Designing a nanobody against a Bacillales glyoxalase

Target glyoxalase: MELKHINLTVDNIGETREFLQTYFDFTLKTEAGKNPEVLLGKDGFILTLMQGKDVSYPKTFHIGFPQKSKEDVDNIHTSLKVAGYKVPDPKVTPHGYTFYIKAPGNFMIEVLAFI

Starting nanobody, numbered sequentially along the chain: QVQLQESGGGLVQPGGSLRLSCAASGFTFSSYDMYWVRQAPEKGLEWVSTIRYRDGNTYYKDSVKGRFTVSRDNAKNTLYLQMNSLKPEDAAQYYCATVLNINGKPRGYRGQGTQVTVSS

Here is the predicted structure of the unmutated complex.
């Protein structure tokens, strides 16, 4: 059994979708402006973005994007920093080389490489 | 090959103005967001401004709002930064930048930059 679908409620579907398309390799399956919008990720993963109001997430809630290397983590980090996102520098942890970013939909994303 | 070439930097007095240009080639300029970033001595790379390609919306670092204006001319593949009311803290090497998706991964590109010096 595989986890292949998550729904995230956001108050800014279009902005969150464009962010995920640009930086996290999603493609929009539905027409833009739908509620929900359906995004396809790698290997057929399905992310739905549903319209909410005043949306927030628990502080430790996040979704993760494992990378094959430290260099891939650094490349994504640089791309986000150039685009003006608040991105802390990656850190070495027991789990690997990791940074977090808050998405426009107010949920956290972890970008990591296992070491 | 992606190429970004900044120009228009120089020496200016506090309160003065400069207009930076960035000539772009090697990608479909009209299909990508464009950014201005800067780097001062002893400081890291700092985001300055964004202009979105889909709607033309502009975004600015708080310390430059009301003084800087980003714009683009898709017909000329050129990005601009109008800098007014320049302050000593604006002195930096200024770069234009973009992010392309290469094999499903974001890749940042920037030019060699143009120097802005503000002296009393």
């Amino acid at each position: 059994m595989e986890l292949k679908h998550i729904n995230l409620t956001v108050d800014n579907i279009g902005e969150t979708r464009e962010f995920l398309q640009t930086y996290f390799d999603f493609t929009l399956k539905t027409e833009a402006g739908k509620n929900p919008e359906v995004l396809l990720g790698k290997d057929g993963f399905i992310l739905t973005l549903m319209q909410g109001k005043d949306v927030s997430y628990p502080k430790t809630f996040h979704i993760g994007f494992p990378q094959k290397s430290k260099e891939d983590v650094d490349n994504i980090h640089t791309s986000l920093k150039v685009a003006g996102y608040k991105v802390p520098d990656p850190k070495v942890t027991p789990h690997g080389y990791t940074f977090y970013i808050k998405a426009p939909g107010n949920f956290m994303i972890e970008v990591l490489a296992f070491i | 090959q992606v190429q970004l070439q900044e120009s228009g930097g120089g020496l200016v007095q506090p309160g003065g103005s400069l207009r930076l240009s960035c000539a772009a080639s090697g990608f479909t300029f009209s299909s990508y967001d464009m950014y201005w970033v800067r780097q001062a001595p002893e400081k890291g790379l700092e985001w300055v401004s964004t202009i979105r390609y889909r709607d033309g919306n502009t975004y600015y670092k708080d310390s430059v709002k009301g003084r800087f204006t980003v714009s683009r001319d898709n017909a000329k593949n050129t990005l601009y930064l109008q800098m007014n009311s320049l302050k000593p803290e604006d002195a930096a090497q200024y770069y234009c930048a973009t992010v392309l998706n290469i094999n499903g991964k974001p890749r940042g590109y920037r030019g060699q930059g143009t120097q802005v010096t503000v002296s009393s």

All structures and binding outcomes here are computed predictions, and none has been measured.

1. Q: What does p.Gly108Lys do in the binder's CDR3 loop? A: The predicted effect is negative. The swap adds a long, positively charged side chain, but neither version can be placed reliably on the target, so contacts cannot explain the difference. The starting design stays.

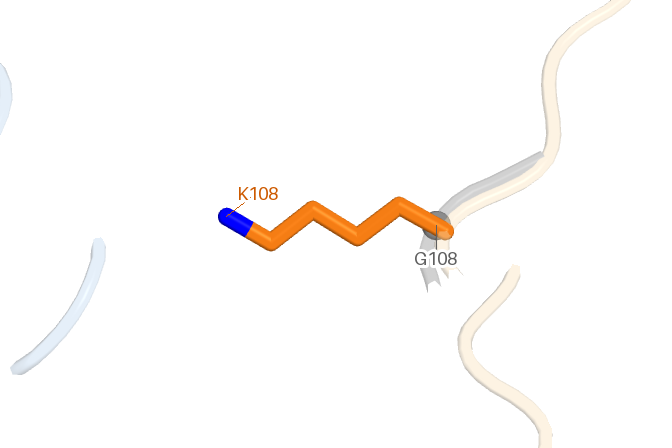
The p.Gly108Lys swap is overlaid on the new pose, with old in gray and new in orange; target residues, blue in close-ups, are too distant to appear. Each close-up shows one of several predicted models, with close polar atoms joined by dashes; some don't hold up in repeat predictions, and the text doesn't count them.

2. Q: How does the binder fare with p.Tyr35Trp in CDR1 plus p.Gly104His and p.Pro106Ser in CDR3? A: The predicted effect is again negative. Two residues grow and a rigid proline is lost, yet the binding position remains uncertain and no single swap can be blamed. All three are dropped.

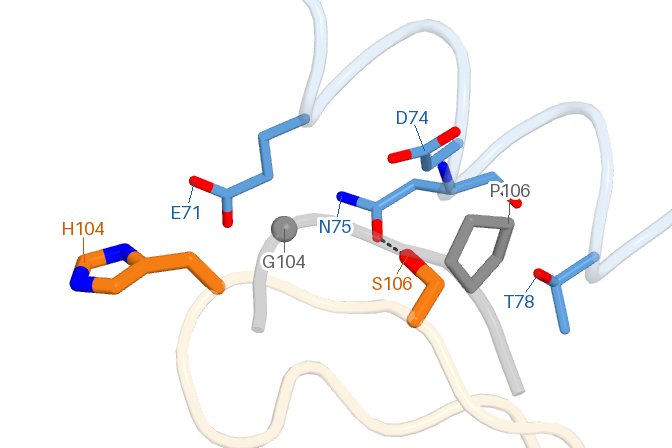
The p.Pro106Ser and p.Gly104His swaps are overlaid on the new pose near target Glu71, Asp74, Asn75 and Thr78.

3. Q: What follows from p.Arg54Tyr and p.Asn57Arg in CDR2, together with p.Gly108Tyr in CDR3? A: The predicted effect is large and positive, making this the best design so far. A credible complex appears, on a largely helical face of the target. Binder Tyr108 lies against target Thr78, Ser79 and Val82, binder Tyr54 meets target Glu18, and binder Arg57 has no consistent partner. A tyrosine ring offers packing surface that glycine lacks, which makes position 108 a plausible source of the gain, although this candidate does not isolate it. All three swaps carry forward.

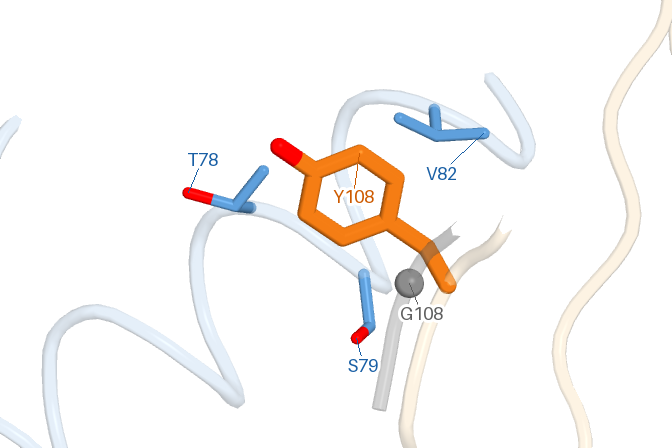
The p.Gly108Tyr swap is shown with target Thr78, Ser79 and Val82.

4. Q: What happens when CDR3 takes p.Val99Ile, p.Asn101Arg and p.Ile102Arg? A: The predicted effect is about neutral, and the swaps are not kept. Binder Ile99 retains valine's contacts with target Thr22, Tyr23 and Ser79 and adds Ala83. Binder Asn101 hydrogen-bonds to the target backbone at Gln21 and Thr22, whereas arginine rests on target Asp25 and bonds to the Phe26 backbone. Position 102 makes no lasting contact either way. The new interactions seem worth about as much as the old.

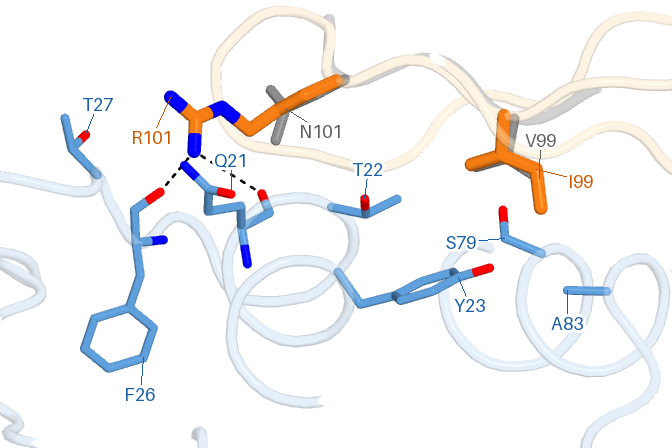
The p.Val99Ile and p.Asn101Arg swaps appear with target Gln21, Thr22, Tyr23, Phe26, Ser79 and Ala83.

5. Q: What does p.Pro106Asn do on its own in CDR3? A: Its predicted effect is strongly negative, so proline stays. Binder Pro106 nestles against target Tyr23, Ile76 and Ser79, while the asparagine version has no dependable placement. Proline probably supplies both a nonpolar ring for this patch and a backbone restraint that shapes the loop.

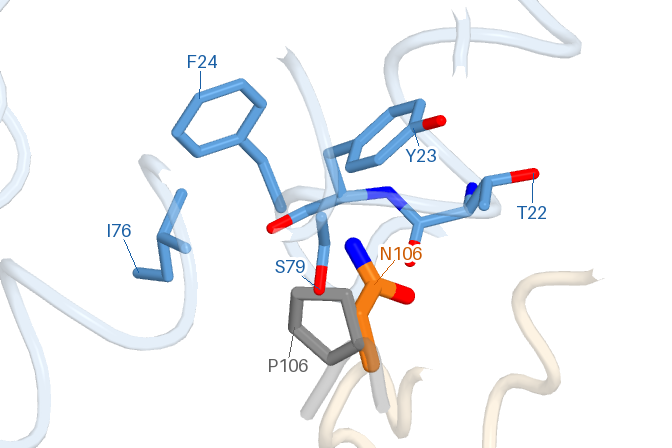
The p.Pro106Asn swap is overlaid on the earlier pose beside target Tyr23, Ile76 and Ser79.

6. Q: How does p.Tyr35Trp in CDR1 fare alone? A: It has a large negative predicted effect and is discarded. Binder Tyr35 sits against target Ala83, and with tryptophan the complex becomes uncertain. Alanine's short side chain lets a partner come close to the helix, perhaps leaving too little room for a double ring.

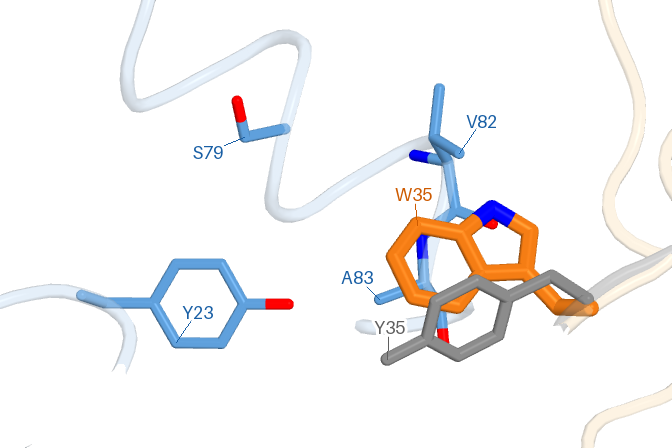
The p.Tyr35Trp swap is overlaid on the earlier pose with target Tyr23, Ser79, Val82 and Ala83.

7. Q: What comes of p.Thr50Val in CDR2 with p.Gly104Ala and p.Pro106Thr in CDR3? A: The predicted effect is strongly negative, and none is kept. Beforehand, binder Thr50 and Gly104 only graze target Ala83 and Asp25, respectively; afterward, no convincing complex remains. Losing proline's fit against target Tyr23, Ile76 and Ser79 could be enough, given candidate 5, though the other swaps may contribute.

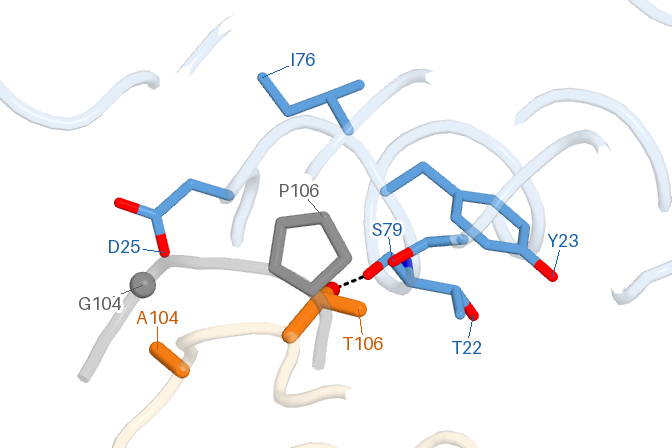
The p.Pro106Thr and p.Gly104Ala swaps appear with target Thr22, Tyr23, Asp25, Ile76 and Ser79.

8. Q: What about p.Tyr54His in CDR2 with p.Lys105Ala and p.Tyr108Lys in CDR3? A: A large negative predicted effect rules them out. The binder gives up Lys105's salt bridge to target Asp72, along with the tyrosines facing target Glu18 and the Thr78, Ser79 and Val82 patch. Its position is now unresolved, and the three losses cannot be weighed separately.

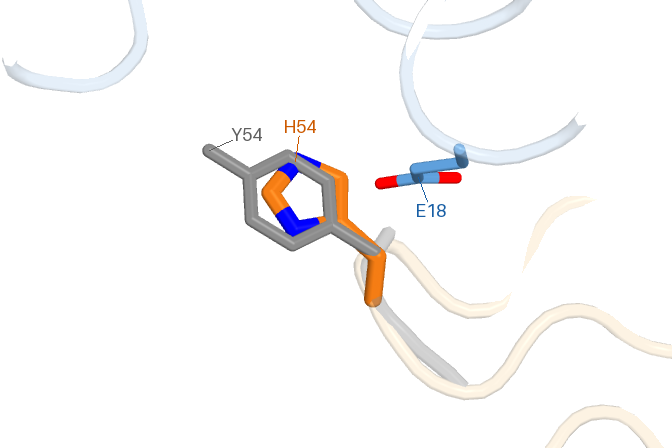
The p.Tyr54His swap is overlaid on the earlier pose next to target Glu18.

9. Q: How do p.Tyr35Phe, p.Arg52Lys and p.Tyr108His, one in each CDR, work together? A: Their predicted effect is strongly negative, so they are dropped. The binder shifts, and its Phe35 only brushes target Tyr23, whereas tyrosine rested on Ala83. Binder Lys52 loses arginine's light touch on target Glu15, and binder His108 keeps none of tyrosine's packing. Even the binder's unchanged Tyr54 leaves target Glu18, showing how seemingly conservative swaps can disturb contacts elsewhere.

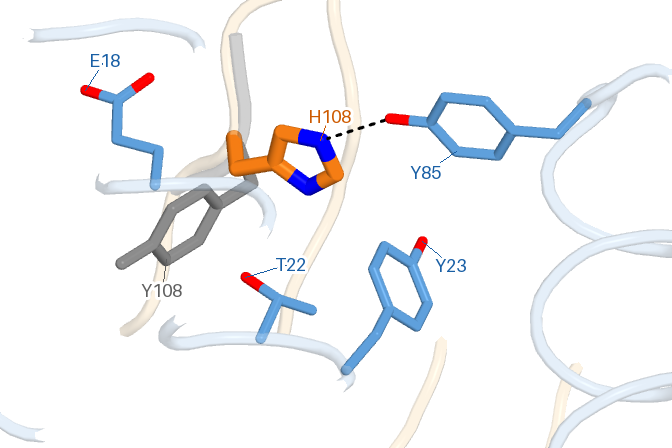
The p.Tyr108His swap is overlaid on the new pose with target Glu18, Thr22, Tyr23 and Tyr85.

10. Q: What results from p.Val99His, p.Gly104Asn and p.Tyr108Lys, all in CDR3? A: The predicted effect is large and negative, and the best design so far stands. Binder Val99 had fitted against target Thr22, Tyr23 and Ser79, and binder Tyr108 against Thr78, Ser79 and Val82. The candidate has no trustworthy placement, possibly because more polar side chains suit these packing sites poorly. Losing the flexible glycine could matter too.

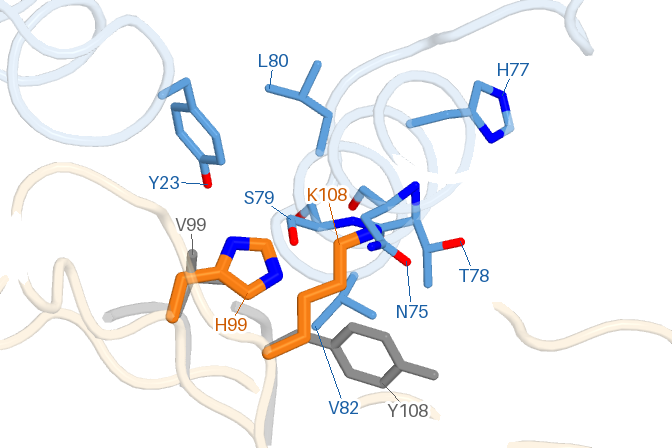
The p.Val99His and p.Tyr108Lys swaps are overlaid on the earlier pose with target Tyr23, Thr78, Ser79 and Val82.

11. Q: What does p.Tyr35Lys do in CDR1? A: The predicted effect is strongly negative, and tyrosine remains. The ring that met target Ala83 becomes a flexible, charged chain, and the binder no longer docks convincingly. Burying a charge against alanine's methyl group is likely to be costly.

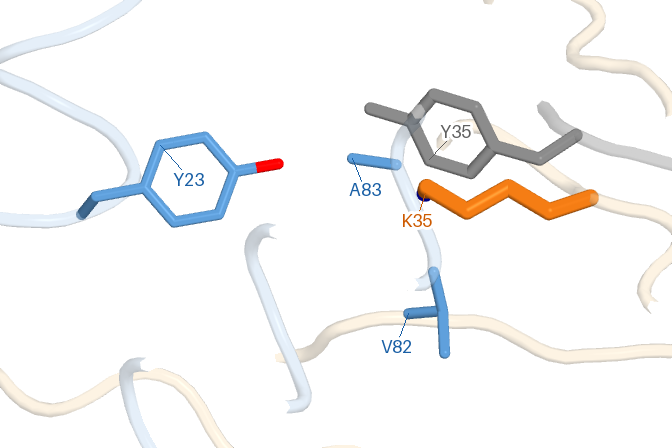
The p.Tyr35Lys swap is shown with target Tyr23, Val82 and Ala83.

12. Q: How does the binder respond to p.Arg52Glu and p.Tyr54Trp in CDR2 plus p.Tyr108His in CDR3? A: This set has a large negative predicted effect and is rejected. Binder Arg52 and Tyr54 had faced target Glu15 and Glu18, so a new glutamate may be repelled there. Tryptophan adds bulk nearby, and histidine replaces the well-packed Tyr108. Without a reliable complex, these explanations remain tentative.

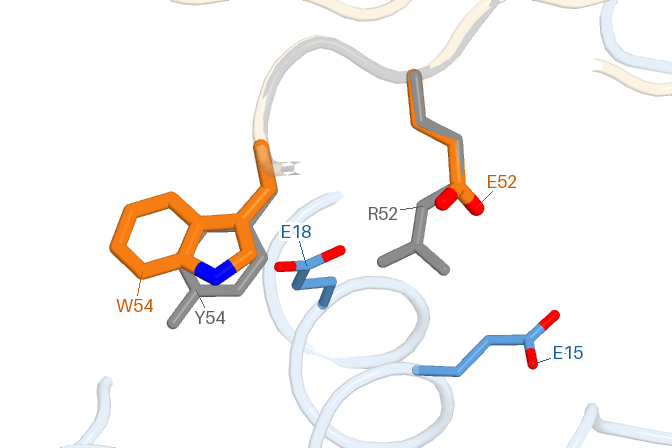
The p.Arg52Glu and p.Tyr54Trp swaps are overlaid on the earlier pose beside target Glu15 and Glu18.

13. Q: What is the result of p.Tyr35Phe, p.Arg52Trp and p.Asn101Arg across the three CDRs? A: The predicted effect is roughly neutral, and nothing carries forward. Binder Phe35 still meets target Ala83, suggesting that the ring matters more than tyrosine's hydroxyl. Binder Trp52 leans on target Glu15, which arginine only grazed. Binder Arg101 forms a salt bridge with target Asp25 and hydrogen-bonds to Thr27 and the backbone of Gln21, Asp25 and Phe26. However, the bond to target Thr22 goes, and binder Tyr108 loses target Thr78. Added contacts need not yield a net gain.

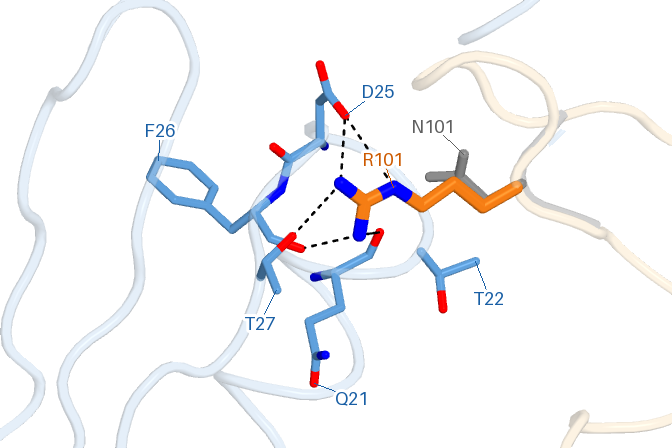
The p.Asn101Arg swap appears with target Gln21, Thr22, Asp25, Phe26 and Thr27.

14. Q: What does p.Tyr54Arg, a return to the starting residue, do in CDR2? A: The predicted effect is positive, and this becomes the best design so far. Where tyrosine simply rested against target Glu18, binder Arg54 forms a salt bridge, and binder Arg52 now pairs with that glutamate too. Arg54 also approaches the positive charge of target Arg17, but the attraction apparently outweighs that repulsion.

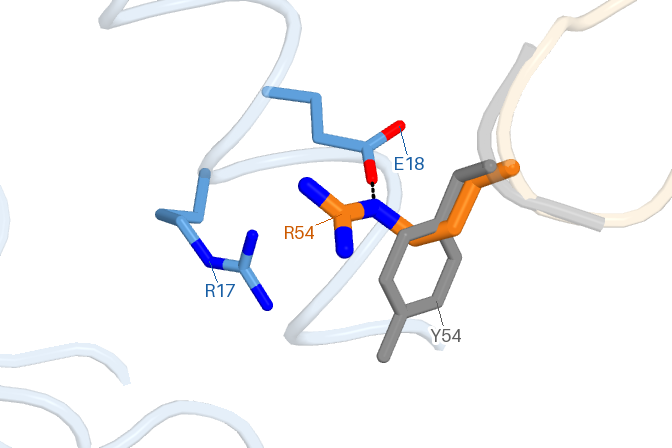
The p.Tyr54Arg swap is shown with target Arg17 and Glu18.

15. Q: What follows when CDR3 receives p.Leu100Gln, p.Asn101Arg and p.Arg107Tyr? A: The predicted effect is strongly negative, so all are discarded. Binder Arg101 touches target Thr22 and bonds to its backbone, but lacks asparagine's bond to Gln21. Binder position 107 loses a faint contact with target Ser79, and position 100 has no stable partner before or after. These modest changes do not explain so large a drop.

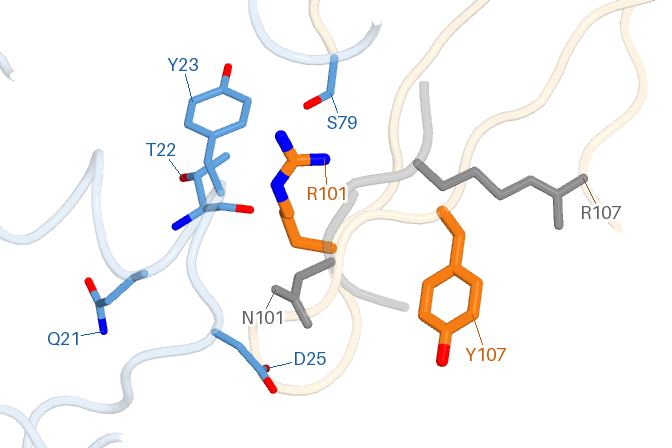
The p.Asn101Arg and p.Arg107Tyr swaps appear with target Gln21, Thr22, Tyr23, Asp25 and Ser79.

16. Q: How does p.Arg52Lys in CDR2 fare alongside p.Asn101Pro and p.Tyr108Arg in CDR3? A: The predicted effect is large and negative, and the candidate is set aside. No clear binding position survives. Proline cannot donate the hydrogen bonds that binder Asn101 offered target Gln21 and Thr22, arginine puts a charge where tyrosine met target Val82, and lysine may pair differently with target Glu18. Any of these could contribute.

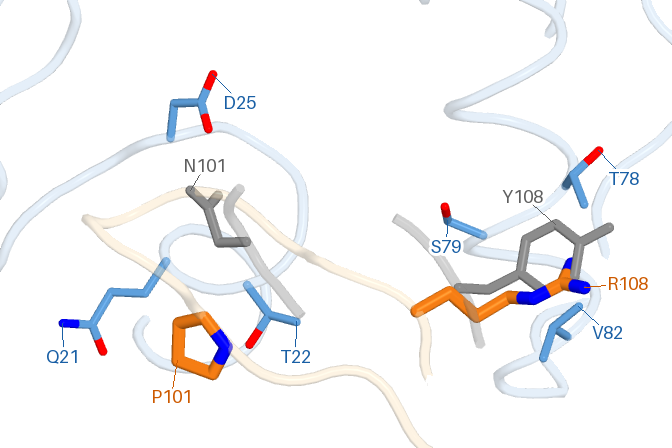
The p.Tyr108Arg and p.Asn101Pro swaps appear with target Gln21, Thr22, Thr78, Ser79 and Val82.

17. Q: What happens with p.Pro106Gly alone in CDR3? A: A strongly negative predicted effect leaves proline in place. Glycine makes a backbone-to-backbone hydrogen bond with target Thr22, but the packing against target Tyr23, Ile76 and Ser79 disappears. That bond seems a poor trade for the ring's fit and stiffness.

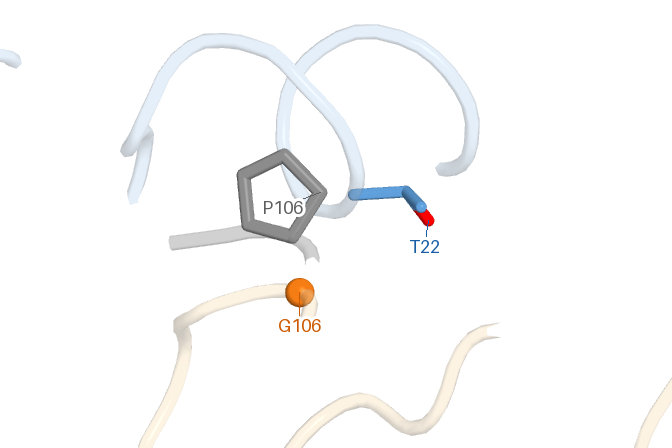
The p.Pro106Gly swap is overlaid on the new pose beside target Thr22.

18. Q: What does p.Val99Tyr do in CDR3? A: Its predicted effect is large and negative, so valine is retained. Binder Val99 tucks against target Tyr23 and Ser79, whereas the tyrosine version cannot be positioned with confidence. The site may be too tight for an aromatic ring, consistent with histidine faring badly and isoleucine being tolerated in earlier combinations.

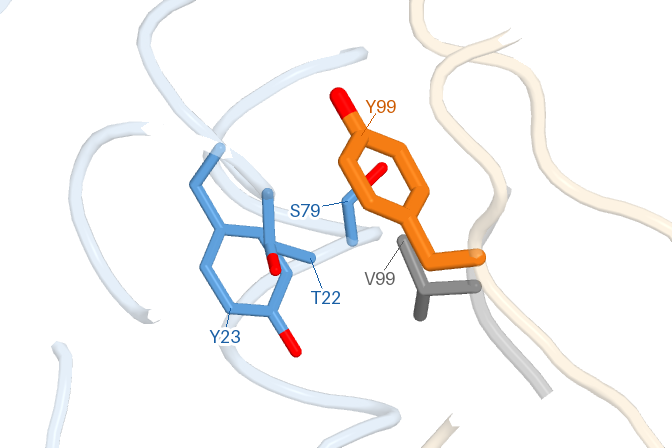
The p.Val99Tyr swap is shown with target Thr22, Tyr23 and Ser79.

The best design overall is candidate 14: QVQLQESGGGLVQPGGSLRLSCAASGFTFSSYDMYWVRQAPEKGLEWVSTIRYRDGRTYYKDSVKGRFTVSRDNAKNTLYLQMNSLKPEDAAQYYCATVLNINGKPRYYRGQGTQVTVSS

It differs from the start only by p.Asn57Arg and p.Gly108Tyr, since position 54 returns to arginine. Together they have a large positive predicted effect, and the modelled interface is moderately confident. Of the two residues, only Tyr108 consistently touches the target, though neither swap is tested alone.

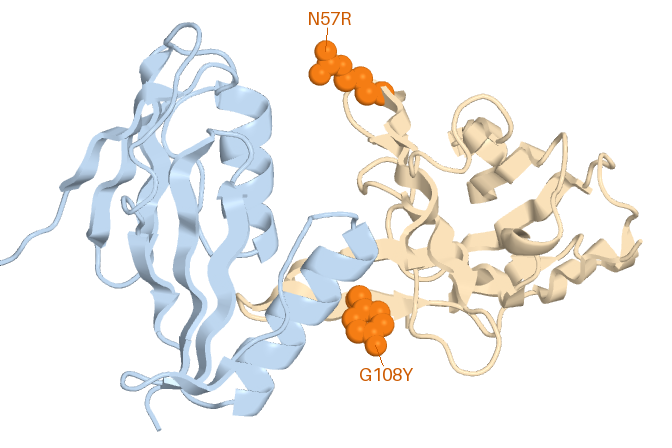
The whole final complex shows the target in pale blue and the binder in pale orange, with side chains that differ from the start as orange spheres.

Against this target, the predictions favor close packing on the helical surface around Tyr23 and from Ile76 to Ala83. On the binder, that means proline at 106, a compact aliphatic side chain such as valine at 99, tyrosine at 108, and a single aromatic ring at 35, where phenylalanine is tolerated in one combination. The binder's framework residues Val37 and Trp47, never varied here, extend this packing over target Val82, Ala83 and Gly84.

Around that core, the predictions favor matching polar groups. Binder arginines at 52 and 54 pair with target Glu18, with the clearest evidence at 54, and binder Lys105 pairs with target Asp72. Binder position 101 suits a hydrogen-bond donor, such as asparagine, that reaches the target backbone at Gln21 and Thr22.

The clearest changes to avoid, each predicted to be harmful alone, are asparagine or glycine at binder position 106, tryptophan or lysine at 35, and tyrosine at 99. Glutamate at 52, proline at 101, and replacing Tyr108 with histidine, lysine or arginine also look unfavorable, although that evidence comes from combined swaps.